A tryptophan ringed by binder side chains marks this site on an RNA methyltransferase from an Acidobacteriota bacterium. The binder is a three-helix miniprotein of 63 residues.

Target: MREPAVHLVLRHDFVLGREEKPIHASVTQIDLHDFSRLTRTYGLAGFHCITAMQSQHQITAEILDYWQQGFGQNYNPDRSEALTKLFLHRSFEACLEQISEREGQKPVLIGTSARAFPEKNLDYQQFSSTILPLCRPVVIQFGTSWGLSAEQCGQCDWILSPIEGHDGYNHLSVRCAAAIIIDRLFGASNG

Starting design: SEEERQFLIAYSRTQLEGVPRRDVEVRRVIERLISVFERGEATLERVREILAELREAEKRAAQ

Structure prediction before any mutation:
């Protein structure tokens, strides 16, 4: 009954603090909360937040080290297990290295986008019939307010079919899109 | 930067939500950590003191 390890990745690796562009794509508590609970609800292997933030300040480094090195290891093992599902990375490459090492195999890279990518399109039936039988780890990537860039999508093995809106409307928040996509892929009663 | 401060607050609040409500001391120390960032009062010395308190609170809660 064991399914392949599935990891969610939220990309925030645009430059933060550029004054000419909105920075509303910063990681929020709501993003961390909703993706972490989505990961737990569907029994996924991990949720990974990617940010290009450079932690040069000693205060920032010490806080991140504390949270990442083992907060919860002094608690109940169940609480420690919950903390291992949320990871922070400075680059997608570091994230992939960690997932590959943890799972023992290179993952299949799946992107999401509001735009269609016919050359790389993966629909939900194909996920079940083509991807799951490979028994490889799976990475499903989401972009924040701007979505995944064309370069990021170009590096994926597949792009999931966009969520179809009424009259072509497709402007869901990343959290809503993730909930719909994950339930379509892993929900018990969805056909 | 302001972005770093907001991220540290968000990340720490996410960690706080993973702490059982019965572990009152652990929760209070985490809340104090968040508060120094919210008020702009974080210094390296103050943060290190709070983290040391947090480590001790975790040990006591684990007993």
């Amino acid at each position: 009954m064991r399914e392949p390890a599935v990891h969610l990745v939220l990309r925030h690796d645009f430059v933060l603090g550029r004054e000419e562009k909105p920075i509303h794509a910063s990681v929020t508590q709501i993003d961390l909360h909703d993706f972490s609970r989505l990961t737990r609800t569907y029994g996924l292997a991990g949720f990974h937040c990617i940010t290009a933030m450079q932690s040069q300040h000693q205060i920032t480094a010490e806080i991140l080290d504390y949270w990442q090195q083992g907060f919860g290891q002094n608690y109940n093992p169940d609480r420690s297990e919950a903390l291992t599902k949320l990871f922070l990375h400075r680059s997608f490459e570091a994230c992939l290295e960690q997932i590959s090492e943890r799972e023992g195999q290179k993952p299949v890279l799946i992107g999401t986008s509001a735009r269609a990518f016919p050359e790389k399109n993966l629909d939900y039936q194909q996920f079940s019939s083509t991807i799951l039988p490979l028994c490889r780890p799976v990475v499903i990537q989401f972009g924040t307010s701007w979505g995944l860039s064309a370069e990021q999508c170009g590096q994926c093995d597949w792009i999931l079919s966009p969520i179809e809106g009424h009259d072509g409307y497709n402007h869901l928040s990343v959290r809503c899109a993730a909930a719909i996509i994950i339930d379509r892929l892993f929900g018990a009663s969805n056909g | 930067s302001e972005e770093e401060r907001q991220f540290l607050i968000a990340y720490s609040r996410t960690q706080l939500e993973g702490v059982p409500r019965r572990d009152v001391e652990v929760r209070r120390v985490i809340e104090r950590l968040i508060s120094v960032f919210e008020r702009g009062e974080a210094t390296l010395e103050r943060v290190r003191e709070i983290l040391a308190e947090l480590r001790e609170a975790e040990k006591r809660a684990a007993q």

That tryptophan is the target's Trp67. Below, residues are the binder's unless marked as the target's, and each trial modifies the best design so far, the working design. Every structure and binding verdict here is computed, not measured.

## Trial 1: Two isoleucines

Arg13 rests against target Gln29, and Val19 against target Phe71. True or false: Arg13 to Ile with Val19 to Ile would boost predicted affinity.

Result: False; predicted affinity drops sharply. No reliable complex emerges, so contacts cannot explain why.

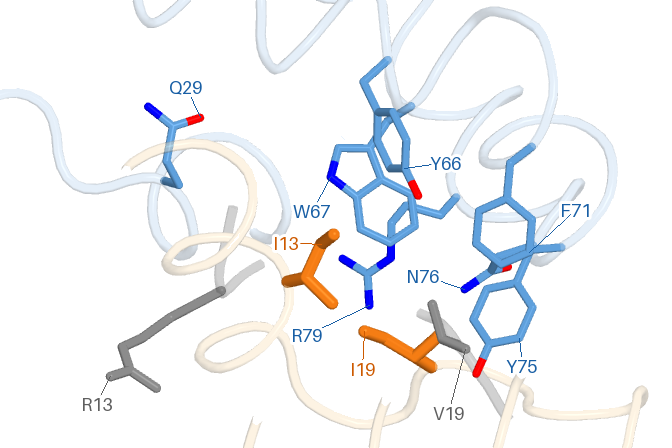
Arg13 to Ile and Val19 to Ile near target Gln29 and Phe71, with old side chains gray, new ones orange and target residues blue. The close-ups each come from a single predicted structure, whose polar contacts are dashed; only those that persist from model to model count as bonds in the text.

## Trial 2: Moving an aromatic ring

Phe7 nestles among target Val27, Met53, Leu64 and Leu88. Gln15 touches target Trp67, and Glu58 hydrogen-bonds to target Tyr66. What happens with Phe7 to His, Gln15 to Lys and Glu58 to Phe?

Result: Binding is predicted to deteriorate, and the binder's placement becomes uncertain. Histidine may be too polar for that greasy pocket, and phenylalanine cannot keep glutamate's hydrogen bond.

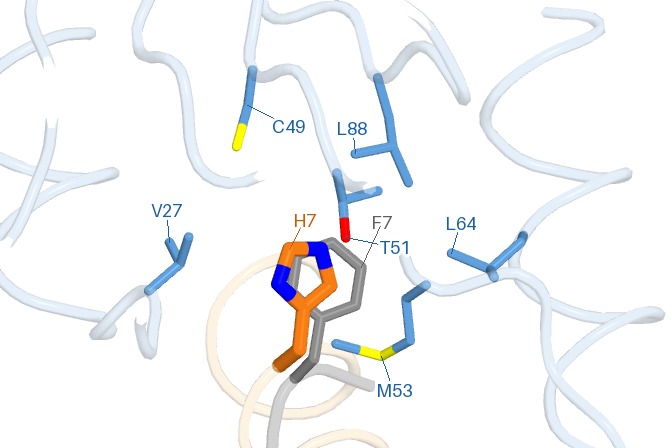
Phe7 to His among target Val27, Met53, Leu64 and Leu88.

## Trial 3: Branched hydrocarbons

Thr14 grazes target Gln29, Leu32 and His33, while Phe37 covers target Ile59 and Ile63. Would Thr14 to Ile with Phe37 to Leu be a gain or a loss?

Result: A predicted gain, and both carry forward. Ile14 settles against target Gln29, Leu32, His33 and Leu83, while Leu37 keeps target Ile63. Fuller packing at position 14 may help, though neither substitution is tested alone.

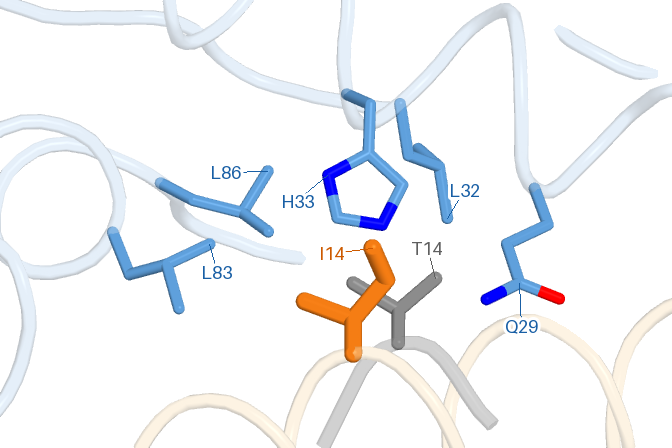
Thr14 to Ile beside target Gln29, Leu32, His33 and Leu83.

## Trial 4: The tip and helix 3

Ser1 brushes target His57, and Leu44 lies on target Gln58, Ile59 and Glu62. Do Ser1 to Phe and Leu44 to Ile reduce predicted affinity?

Result: No, modelled affinity seems steady, and the working design stays. Ile44 keeps leucine's partners, as might be expected of an isomer. Phe1 leans on target His57 without evident benefit.

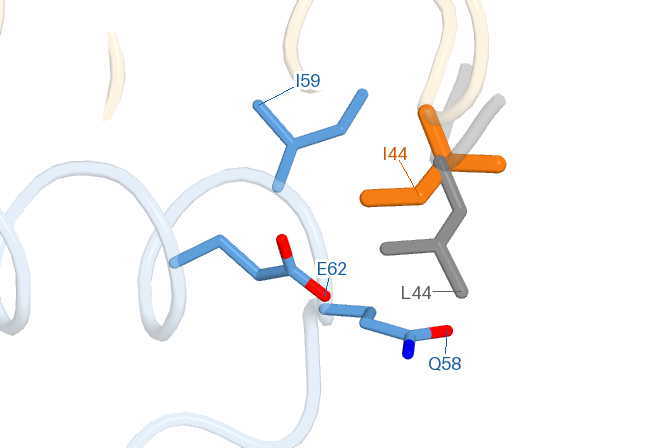
Leu44 to Ile against target Gln58, Ile59 and Glu62.

## Trial 5: Smaller helical residues

Leu37 touches target Ile63, Leu44 target Ile59 and its neighbours, and Arg55 target Tyr66. Does combining Leu37 to Pro, Leu44 to Ala and Arg55 to Gly improve binding, or is it a liability?

Result: It's a large predicted liability, with no dependable binding arrangement. Proline and glycine tend to destabilize helices, so the fold itself may suffer.

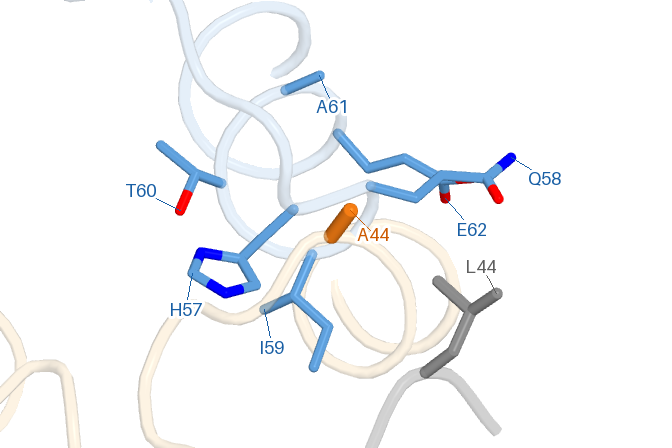
Leu44 to Ala, laid onto the earlier design's pose, near target Gln58, Ile59 and Glu62.

## Trial 6: A loop and a leucine

Pro20 meets target Pro77 and Asp78, and Leu51 meets target Glu62 and Tyr66. Claim: Pro20 to Val with Leu51 to Gln leaves predicted binding about equal. True or false?

Result: False; the variant is predicted to bind far worse and cannot be placed reliably. A looser loop or a polar group on the contact face could be responsible.

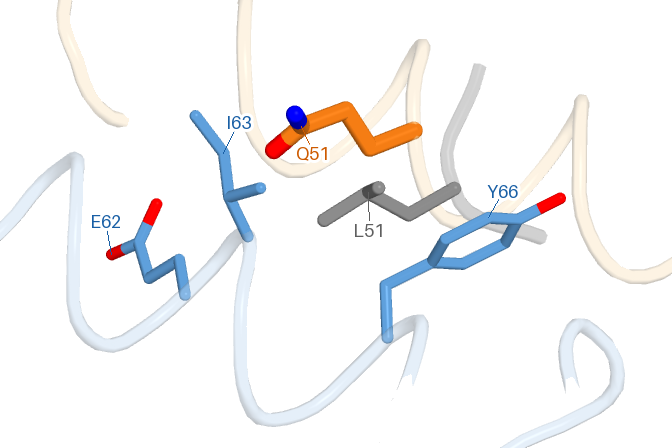
Leu51 to Gln near target Glu62, Ile63 and Tyr66.

## Trial 7: Two leucines on helix 3

Leu44 and Leu51 both touch target Glu62. True or false: Leu44 to Phe with Leu51 to Glu would raise predicted affinity.

Result: False; computed affinity falls steeply. There is no trustworthy structure, but Glu51 might repel target Glu62, and Phe44 might crowd its neighbours.

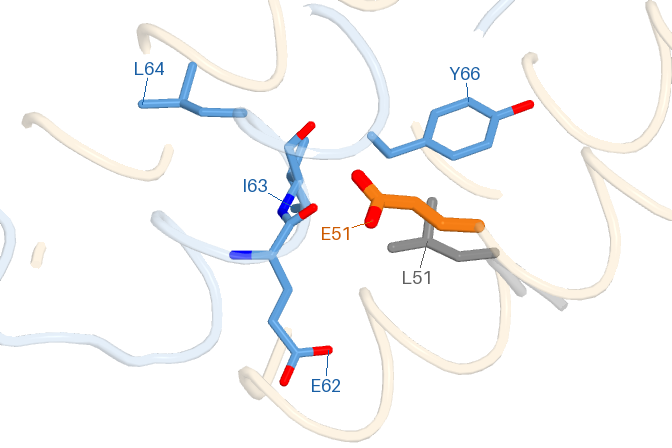
Leu51 to Glu, overlaid on the earlier design's pose, near target Glu62 and Tyr66.

## Trial 8: Facing the aromatic patch

Ile30 contacts target Trp67. Glu58 hydrogen-bonds to the target's Tyr66 and Gly72 backbone. What happens when the binder carries Ile30 to Phe and Glu58 to Arg?

Result: Binding is expected to weaken. Phe30 still meets target Trp67, but Ser12 loses it, and Arg58 only skims the target. The vanished hydrogen bonds are a plausible cause.

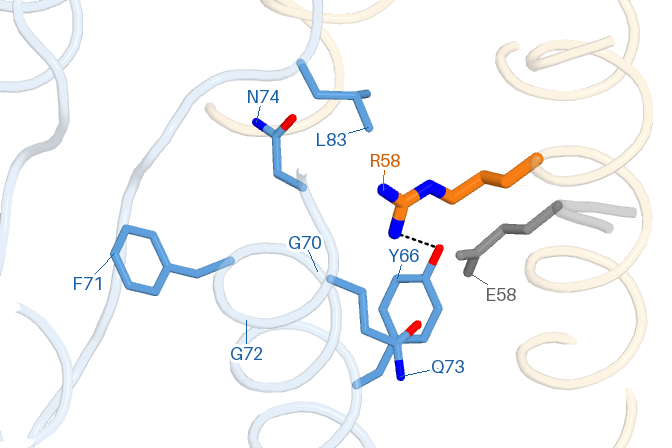
Glu58 to Arg beside target Tyr66, Phe71 and Gly72.

## Trial 9: Larger side chains

Leu33 lightly touches target Ile63 and Trp67, and Leu54 rests on target Tyr66. Would Leu33 to Tyr with Leu54 to Arg be a gain or a loss?

Result: A large predicted loss, leaving no convincing complex. Added bulk and charge may disrupt packing between the binder's helices.

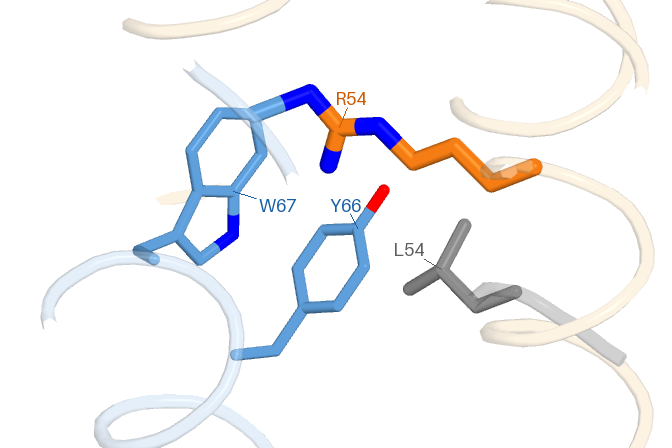
Leu54 to Arg beside target Tyr66 and Trp67.

## Trial 10: A serine and two arginines

Ser1 grazes target His57, Arg13 lies against target Gln29, and Arg21 has no lasting target contact. Do Ser1 to Gly, Arg13 to Ala and Arg21 to Glu reduce predicted affinity?

Result: No, modelled affinity rises greatly, and all three are kept. The new residues hardly touch the target, but Glu3 now reaches target Thr51, and Glu4 hydrogen-bonds to the backbone of target His57. Helix 1 may sit better, or reduced positive charge may help; direct contacts don't explain the gain.

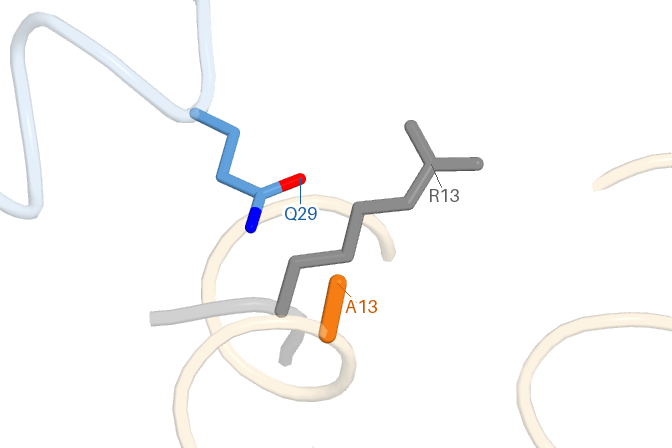
Arg13 to Ala beside target Gln29.

## Trial 11: An acid and a base

Glu17 hydrogen-bonds to target Gln29 and His33, while Leu44 covers target Gln58, Ile59 and Glu62. Does Glu17 to Asp with Leu44 to Lys improve binding, or is it a liability?

Result: It improves predicted binding, and both join the working design. Asp17 forms a salt bridge with target Arg37, Lys44 hydrogen-bonds to target Gln58, and Tyr11 shifts its hydrogen bond from the target's backbone at Leu83 to Leu86. These polar pairings may outweigh the lost packing.

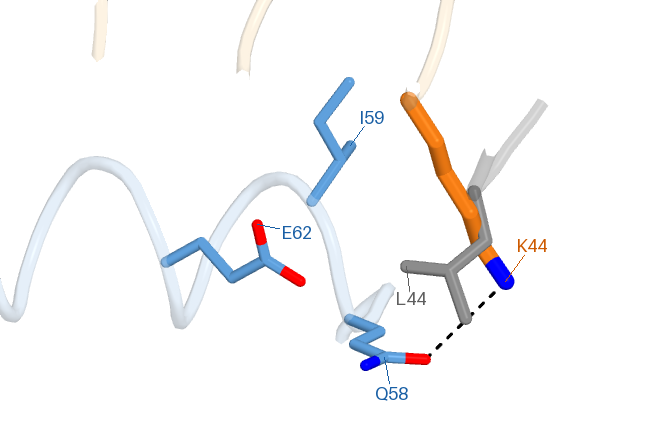
Leu44 to Lys near target Gln58, Ile59 and Glu62.

## Trial 12: Along helix 1

Glu3 touches target Val27 and Thr51, Phe7 fills its pocket, and Gln15 spans target Trp67 and Phe71. Claim: Glu3 to Met, Phe7 to Ala and Gln15 to Asn leave predicted binding level. True or false?

Result: False; predicted binding is much weaker. Asn15 keeps its partners, but Met3 loses target Thr51 and Ala7 scarcely reaches the pocket. That emptied space is a likely contributor.

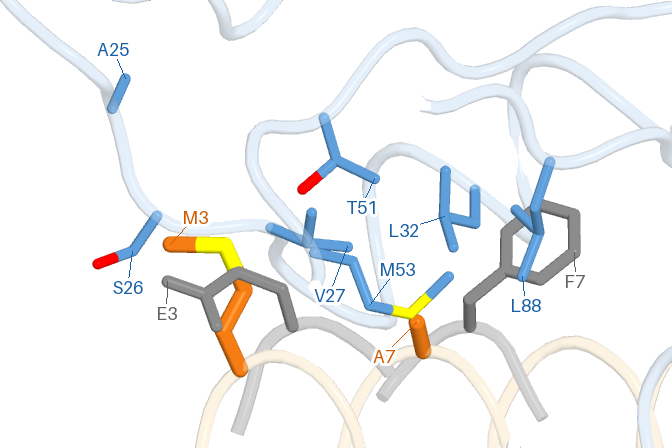
Phe7 to Ala and Glu3 to Met near target Val27, Leu32, Thr51 and Leu88.

## Trial 13: Resizing three residues

Gly1 brushes target His57, Glu4 hydrogen-bonds to target His57 and Thr60, and Gln15 lies on target Trp67 and Phe71. True or false: Gly1 to Ala, Glu4 to Asp and Gln15 to Trp would boost predicted affinity.

Result: False; predicted affinity goes far down. Trp15 adds target Leu83, while Asp4 bonds to target Ser55 and Thr60 but loses target His57. The shorter acid may lack the necessary reach.

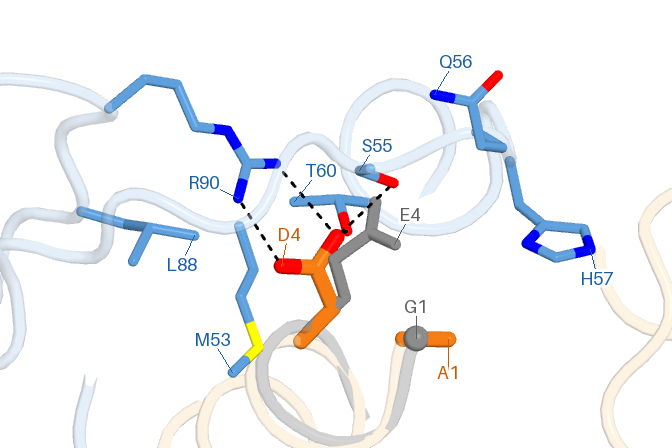
Glu4 to Asp and Gly1 to Ala near target Ser55, His57 and Thr60.

## Trial 14: Redistributing charge

Ala10 touches target Leu32, Gln15 target Trp67 and Phe71, and Lys44 target Gln58. What happens with Ala10 to Glu, Gln15 to Arg and Lys44 to Leu?

Result: Binding is predicted to deteriorate badly. Leu44 regains its old packing, but Glu10 loses target Leu32, and Arg15 bonds to the target's Trp67 backbone while leaving target Phe71. Charged groups may suit these nonpolar surfaces poorly.

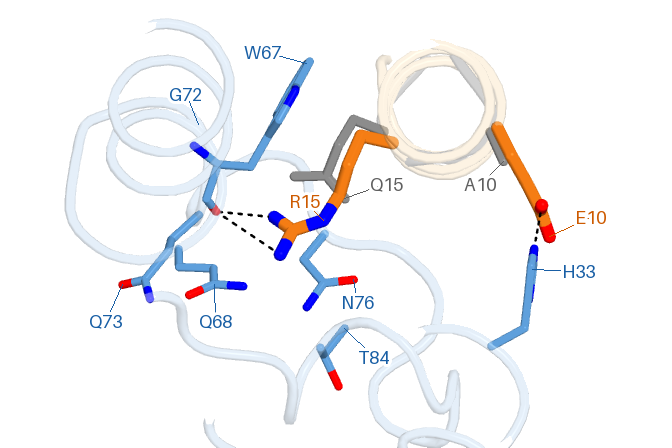
Gln15 to Arg and Ala10 to Glu near target Trp67 and His33, with the old binder laid onto the new pose.

## Trial 15: A charge flip and an isomer

Lys44 hydrogen-bonds to target Gln58, and Leu54 presses on target Tyr66 and Trp67. Would Lys44 to Asp with Leu54 to Ile be a gain or a loss?

Result: A heavy predicted loss. Asp44 gives up the bond and touches target Ile59, while Ile54 trades target Trp67 for target Phe71. Both new residues favor helices less, and nearby target Glu62 may repel the acid.

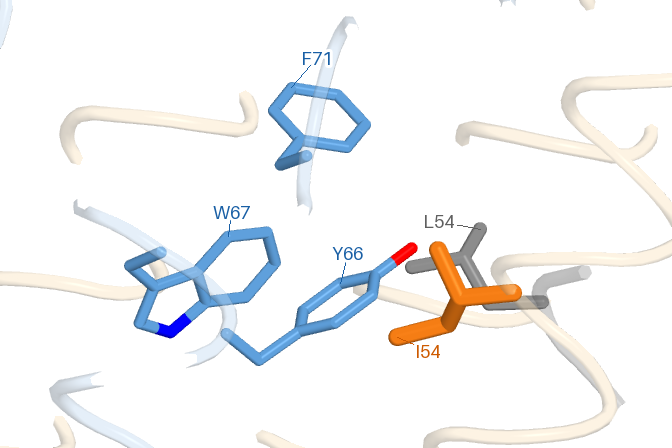
Leu54 to Ile among target Tyr66, Trp67 and Phe71.

## Trial 16: One change per helix

Ser12 hydrogen-bonds to target Trp67, Leu37 skims target Ile63, and Arg48 forms a salt bridge with target Glu62. Do Ser12 to Ala, Leu37 to Met and Arg48 to Ala reduce predicted affinity?

Result: Yes, modelled affinity decreases sharply. Met37 stays peripheral, while the hydrogen bond and salt bridge disappear, which probably accounts for much of the drop.

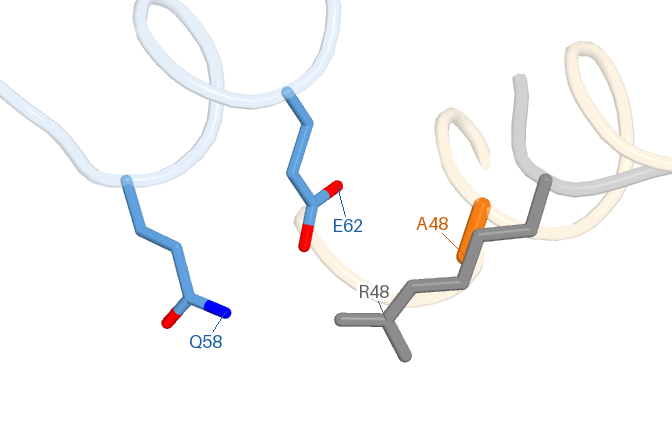
Arg48 to Ala near target Gln58 and Glu62.

## What this target wants

The best design comes from trial 11 and includes the substitutions from trials 3 and 10. Its interface is confidently modelled, and it is predicted to bind far better than the start.

Final design: GEEERQFLIAYSAIQLDGVPERDVEVRRVIERLISVLERGEATKERVREILAELREAEKRAAQ

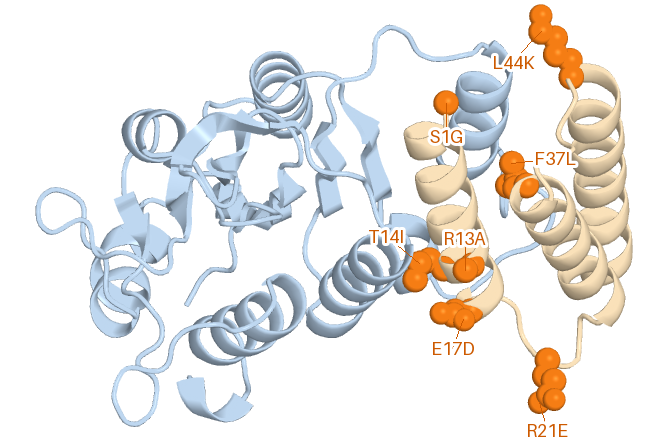
The final complex, with the target pale blue, the binder pale orange and side chains that differ from the start as orange spheres.

Because substitutions come in groups, preferences at single positions remain inferences. The predictions favor a hydrophobic centre: Phe7 in the pocket lined by target Leu32, Leu64 and Leu88, Tyr11 against target Trp67, a branched hydrocarbon at position 14, and leucines at 51 and 54 on target Tyr66.

Around it, they favor polar side chains of suitable length: Glu4 for target His57 and Thr60, Ser12 for target Trp67, Asp17 for target Arg37, Lys44 for target Gln58, Arg48 for target Glu62, and Glu58 for target Tyr66. Positions 13 and 21 appear not to need arginine. The predictions disfavor combinations that shrink Phe7, shorten Glu4, make positions 10, 51 or 54 polar, strip away those polar pairings, or put proline and glycine into the helices.